The starting design is a 78-residue minibinder that rests two helices against a dATP/dGTP diphosphohydrolase MazZ domain-containing protein from Pseudomonadota. All structures and binding effects here are computed; no binder was made or measured.

Target sequence: MRDLGGTVELKSFDLIAHLVRQRAFSLKTFGPGPRTKGVLDHIRKELAEIESDPSDISEWVDVILLALDGAWRAGWEPEAIAEAIEAKQTKNEVRNWPDWRTADPDKAIEHVRSAEKPAAPRLSGNCGGFDG

Starting binder sequence: NPTPEERRARLERIARLEEQLVAGAISSEEDQLLAIEVGRERGESPEEVARTQAEIKEAYARAAEYLRREIAELEAQL

On the binder's first helix, R13, R16 and Q20 converge on target E83, while S27 and D31 make polar contacts with target R23. The second helix runs from the target's G33–P34 loop to its W76. Each step alters the reference, meaning the best design so far.

## Step 1: Position 59

Binder A59 rests against target A74. What does A to N at position 59 do?

Prediction: The substitution is expected to help and joins the reference. N59 keeps the contact and adds a hydrogen bond to the backbone of target R73, the likely source of the gain.

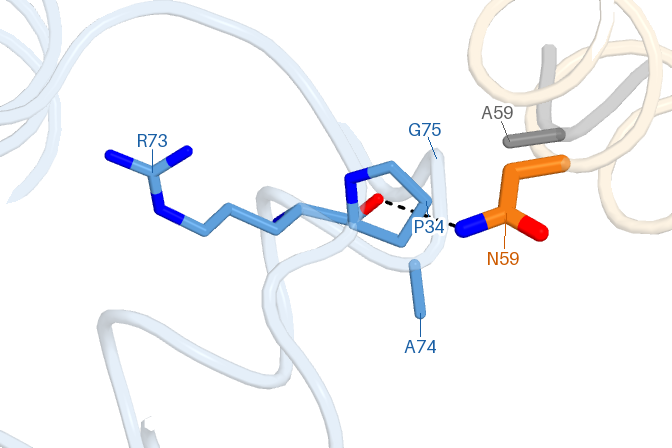
A to N at position 59 near target R73 and A74, with the old side chain gray, the new one orange and target residues blue. In every panel, a dashed line is a polar contact in that particular model; a bond that most other predictions lack is treated as absent in the text.

## Step 2: Position 34

Binder L34 lies against target L27 and P32. How does L to F at position 34 fare?

Prediction: It is computed to be unfavorable, so leucine stays. The ring meets the same partners, and binder V38 now reaches target P32, but the extra bulk may fit less well.

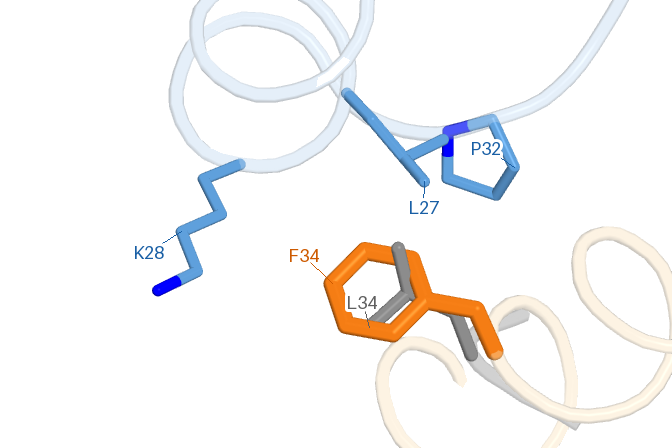
L to F at position 34, with target L27, K28 and P32.

## Step 3: Position 27

Binder S27 hydrogen-bonds to target E77. What follows from S to K at position 27?

Prediction: This is expected to hurt badly, and serine remains. No reliable binding arrangement emerges. Lysine could pair with glutamate in principle, but may be too long here, or repelled by target R23.

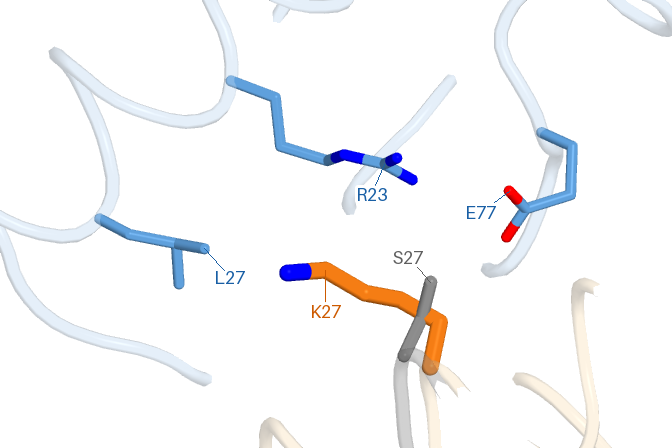
S to K at position 27, with target R23, L27 and E77.

## Step 4: Positions 20 and 34

Binder Q20 touches target A80 and hydrogen-bonds to E83, while binder L34 meets target L27 and P32. What about Q to L at position 20 with L to Q at position 34?

Prediction: The pair is computed to be strongly unfavorable and is dropped. L20 still touches target A80 but loses the hydrogen bond. Q34 only grazes its partners, though binder V38 gains contact with target P32. Either loss could be responsible.

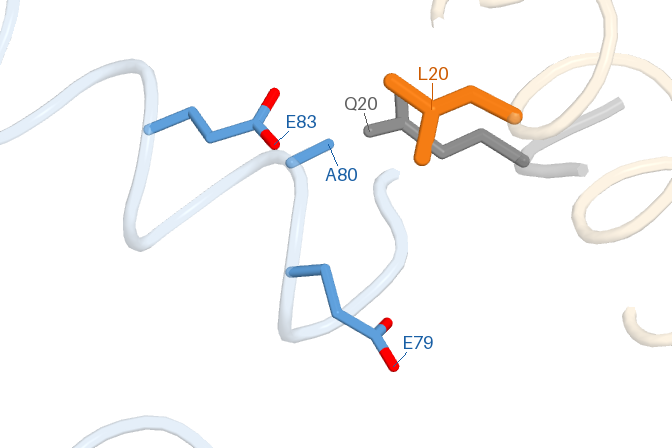
Q to L at position 20, with target E79, A80 and E83.

## Step 5: Positions 31 and 66

Binder D31 forms a salt bridge with target R23 and touches P32; binder Y66 leans on target W76. How do D to I at position 31 and Y to I at position 66 fare together?

Prediction: Together they are expected to help, and both are kept. I31 trades the salt bridge for packing against target L27 and P32, I66 still meets target W76, and binder I56 leaves target G33. Better nonpolar packing is plausible, but neither substitution can be credited alone.

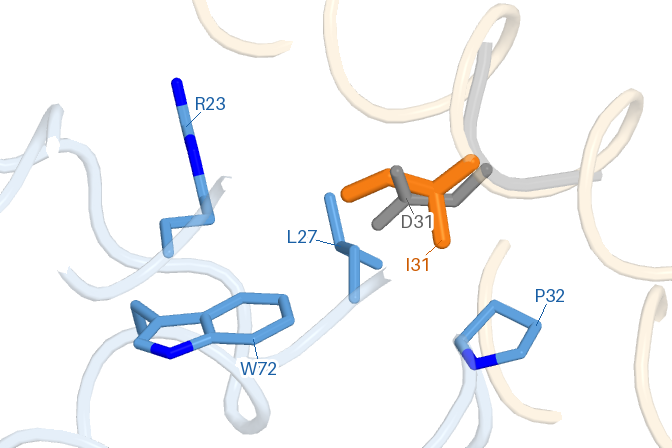
D to I at position 31, with target R23, L27, P32 and W72.

## Step 6: Position 34

Now beside I31, binder L34 still contacts target L27 and P32. What does L to F at position 34 do in this setting?

Prediction: Again it is expected to hurt, and the reference stands. The ring additionally reaches target K28, so touching more residues need not mean a better fit.

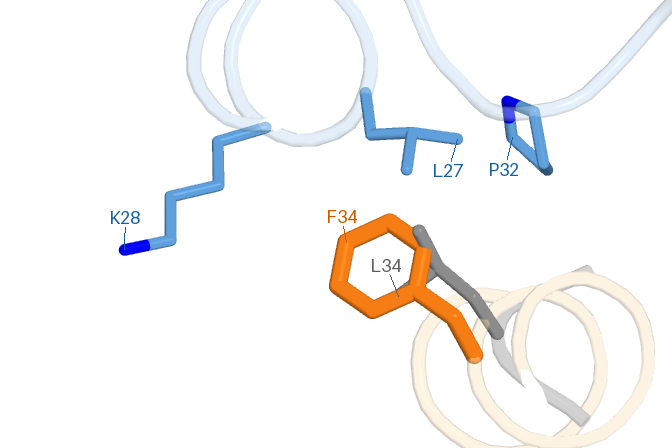
L to F at position 34, beside target L27, K28 and P32.

## Step 7: Position 60

Binder Y60 covers target G75. What is the effect of Y to Q at position 60?

Prediction: The change is computed to be unfavorable, so tyrosine stays. Q60 scarcely reaches the glycine, and binder S27 loses a hydrogen bond to target R23. A broad ring probably covers glycine's exposed backbone better.

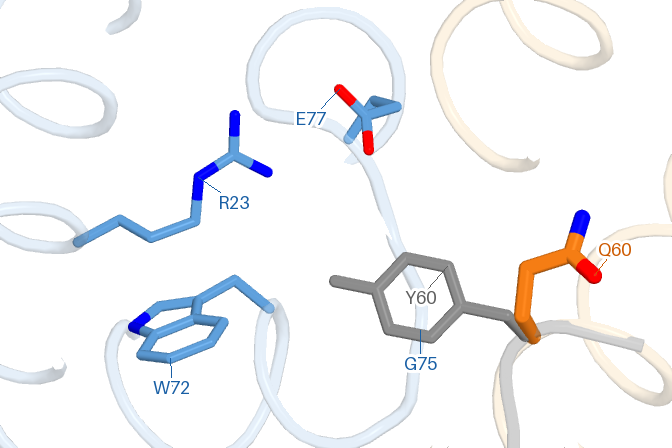
Y to Q at position 60, with target R23, W72, G75 and E77.

## Step 8: Position 67

Binder L67 sits against target W76. Where does L to Q at position 67 lead?

Prediction: Glutamine is computed to be favorable and enters the reference. It touches the same tryptophan, so the contacts do not explain the gain.

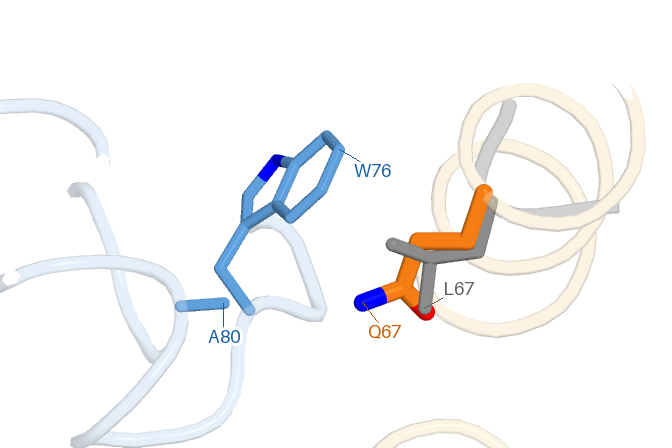
L to Q at position 67, with target W76 and A80.

## Step 9: Position 32

Binder Q32 has no consistent partner on the target. What happens with Q to R at position 32?

Prediction: Arginine is expected to hurt and is set aside. It finds no lasting partner either, leaving the cause unclear.

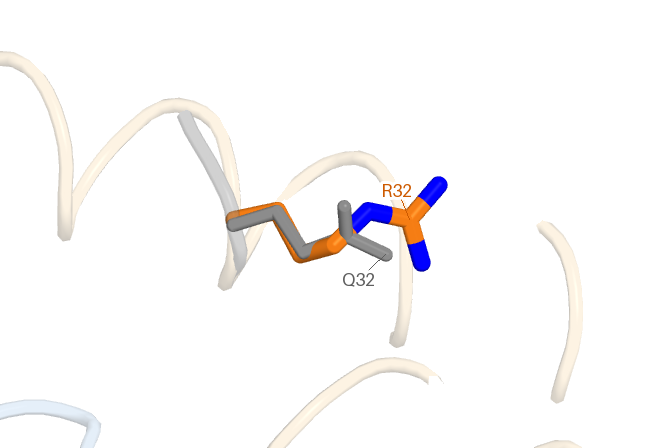
Q to R at position 32, with no target residue near enough to draw.

## Step 10: Positions 23 and 60

Binder A23 touches target E77, and binder Y60 lies over target G75. What comes of A to S at position 23 with Y to V at position 60?

Prediction: Computed to be highly unfavorable, the pair is discarded. The binder's placement becomes uncertain. Losing the ring may contribute, as step 7 suggests, but serine's share is unknown.

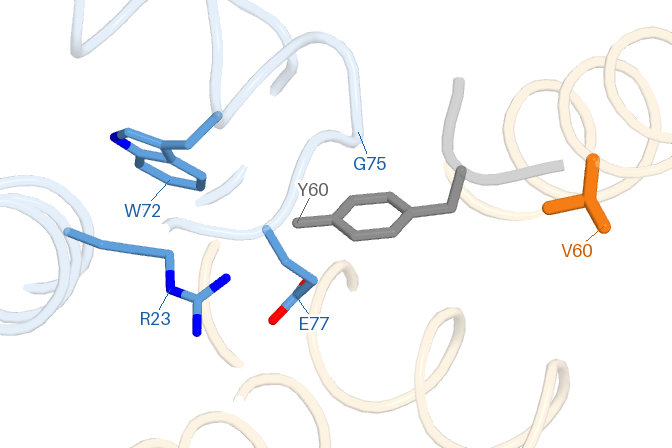
Y to V at position 60, overlaid on the earlier design's pose near target R23, W72, G75 and E77.

## Step 11: Position 66

Binder I66 contacts target W76. How does I to F at position 66 compare?

Prediction: It is expected to make little difference, and isoleucine stays. Phenylalanine meets the same tryptophan, suggesting that either nonpolar shape serves.

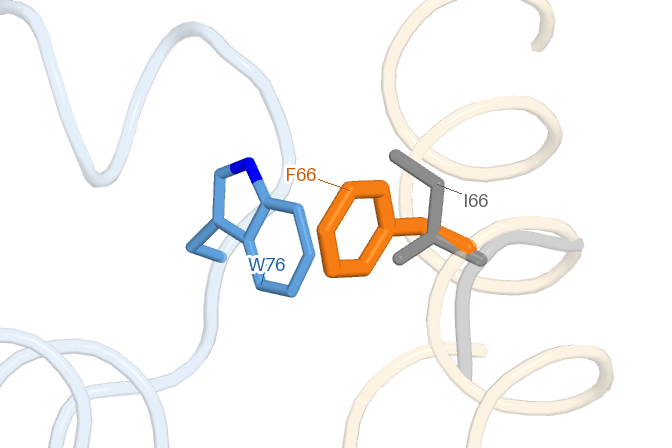
I to F at position 66, with target W76.

## Step 12: Position 20

Binder Q20 rests on target A80 and hydrogen-bonds to E83. What does Q to R at position 20 bring?

Prediction: The substitution is expected to hurt greatly and is not kept. The model finds no dependable docking arrangement. Since step 4 also replaces this glutamine, its size and hydrogen bonding may matter more than complementary charge.

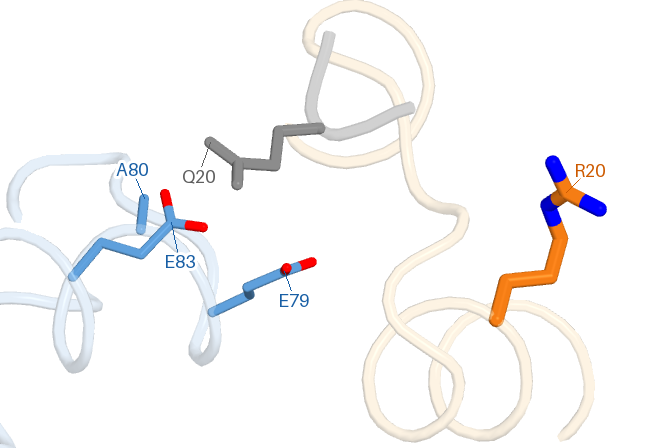
Q to R at position 20, overlaid on the earlier design's pose near target E79, A80 and E83.

## Step 13: Positions 13 and 56

Binder R13 forms a salt bridge with target E83, and binder I56 touches target P32. What about R to G at position 13 with I to L at position 56?

Prediction: The combination is computed to be very unfavorable, and the reference holds. The complex cannot be modelled reliably. Glycine cannot form the bridge and may loosen the helix, while leucine changes the packing shape; either could matter.

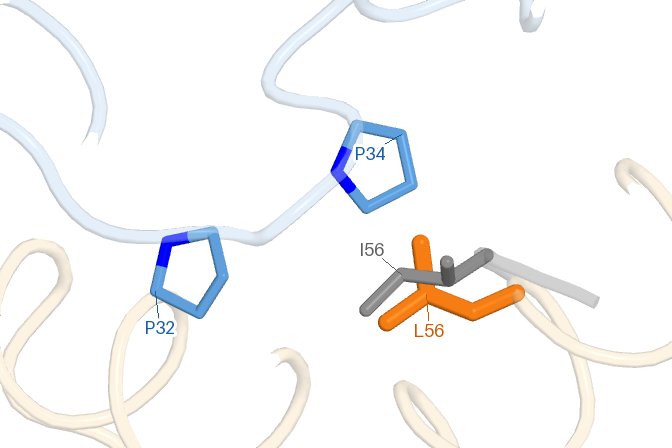
I to L at position 56, overlaid on the earlier design's pose near target P32 and P34.

## Step 14: Position 56

Binder I56 presses against target P32. What does I to V at position 56 do alone?

Prediction: Valine is expected to hurt severely, so isoleucine remains. Removing a single carbon leaves the binding arrangement uncertain, suggesting that reach toward the proline matters.

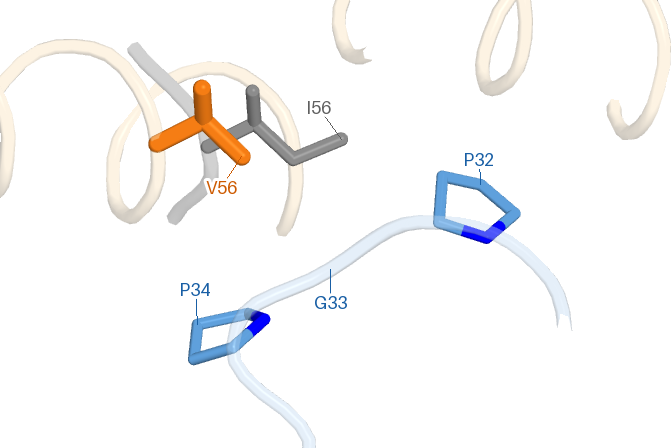
I to V at position 56, with target P32, G33 and P34.

## Step 15: Positions 56 and 60

Binder I56 and Y60 meet target P32 and G75, respectively. How do I to R at position 56 and Y to F at position 60 fare?

Prediction: They are computed to be strongly unfavorable and are dropped, with no trustworthy placement found. A long, charged residue at sensitive position 56 is a plausible cause, but losing tyrosine's hydroxyl is not tested separately.

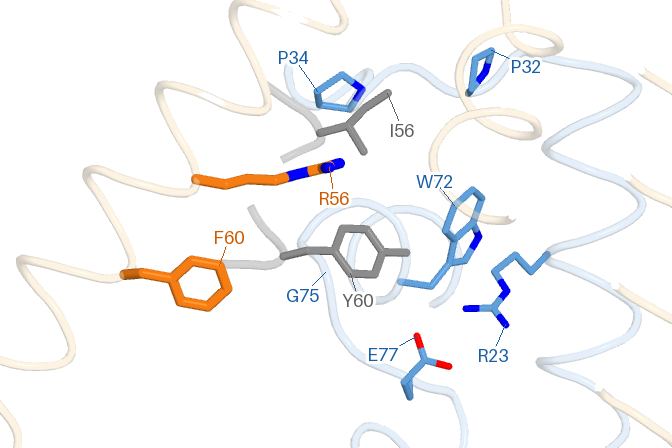
I to R at position 56 and Y to F at position 60, overlaid on the earlier design's pose near target R23, P32, P34 and G75.

## Step 16: Position 59

Binder N59 hydrogen-bonds to the backbone of target R73 and touches A74. What follows from N to L at position 59?

Prediction: Asparagine stays, because leucine is expected to hurt considerably. The binder has no well-defined position. Leucine is similar in size but its side chain cannot hydrogen-bond, supporting the reading of step 1.

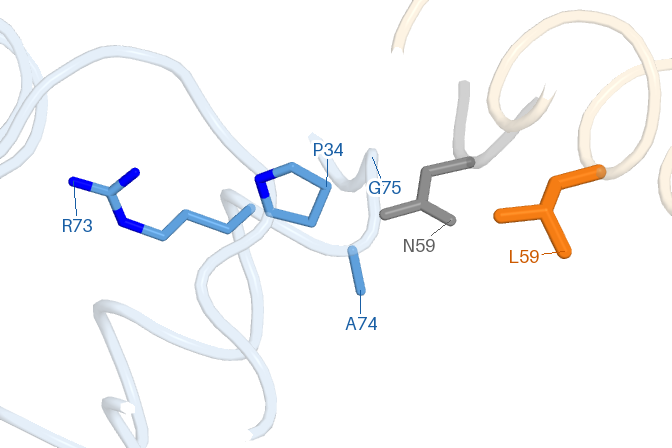
N to L at position 59, overlaid on the earlier design's pose near target R73 and A74.

## Step 17: Position 31

Binder I31 nestles against target L27 and P32. What is the effect of I to L at position 31?

Prediction: It is computed to be highly unfavorable, and isoleucine is retained. How the variant docks is unresolved. These side chains are isomers, so branching probably matters beyond nonpolar character alone.

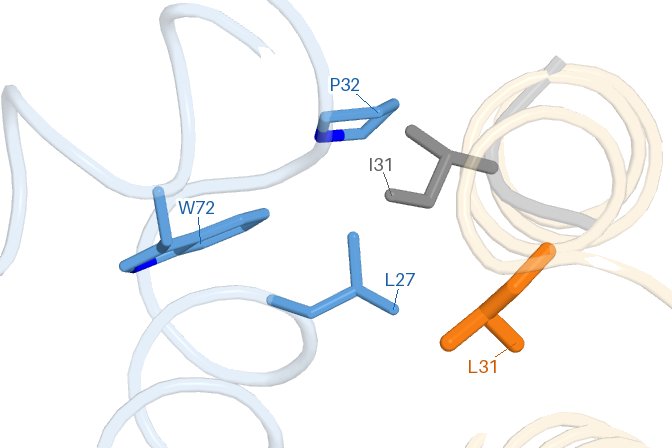
I to L at position 31, with target L27, P32 and W72.

## Step 18: Position 55

Binder E55 lies against target P34. What happens with E to G at position 55?

Prediction: Glycine is expected to help and is carried forward. It only brushes the proline, so contacts do not explain the gain. Removing a charged side chain beside a nonpolar ring may relieve a penalty.

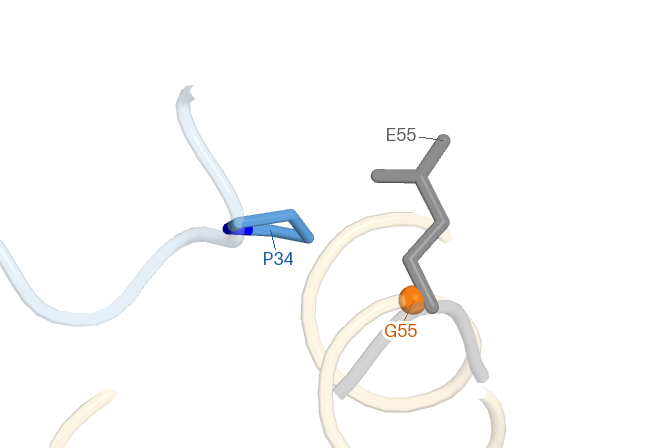
E to G at position 55, with target P34.

## The resulting design

The best design carries D to I at position 31, E to G at position 55, A to N at position 59, Y to I at position 66 and L to Q at position 67. It is computed to be far more favorable than the start, with a confidently modelled interface.

Final binder sequence: NPTPEERRARLERIARLEEQLVAGAISSEEIQLLAIEVGRERGESPEEVARTQAGIKENYARAAEIQRREIAELEAQL

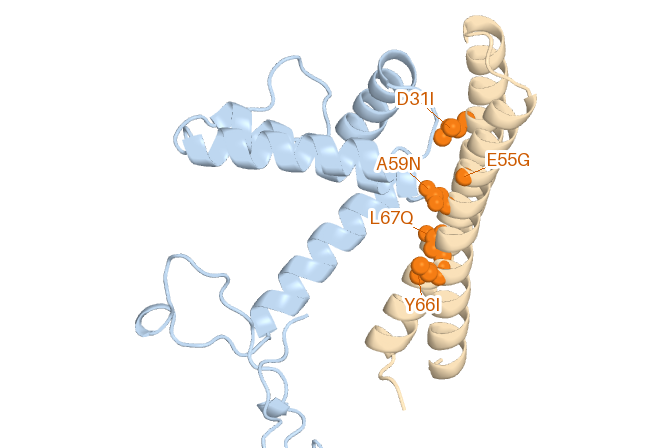
The final complex, with the target pale blue, the binder pale orange and side chains that differ from the start as orange spheres.

## What this target wants

Around target L27 and P32, the predictions favor precisely shaped nonpolar side chains: isoleucine at binder positions 31 and 56, and leucine at 34. They also favor asparagine at 59 to bond with the target's R73 backbone, and tyrosine at 60 over target G75. Target W76 appears more tolerant, accepting isoleucine or phenylalanine at binder position 66 and preferring glutamine to leucine at 67.

Facing target E83 and E77, the predictions favor neutral hydrogen bonders, binder Q20 and S27. Binder R13 and R16 keep their salt bridges to target E83, though neither is tested alone.

The predictions argue against long, positive side chains at binder positions 20, 27 and 32, extra bulk at 34, and glutamate rather than glycine at 55. They also warn against assuming that a similar side chain will do at 31 or 56.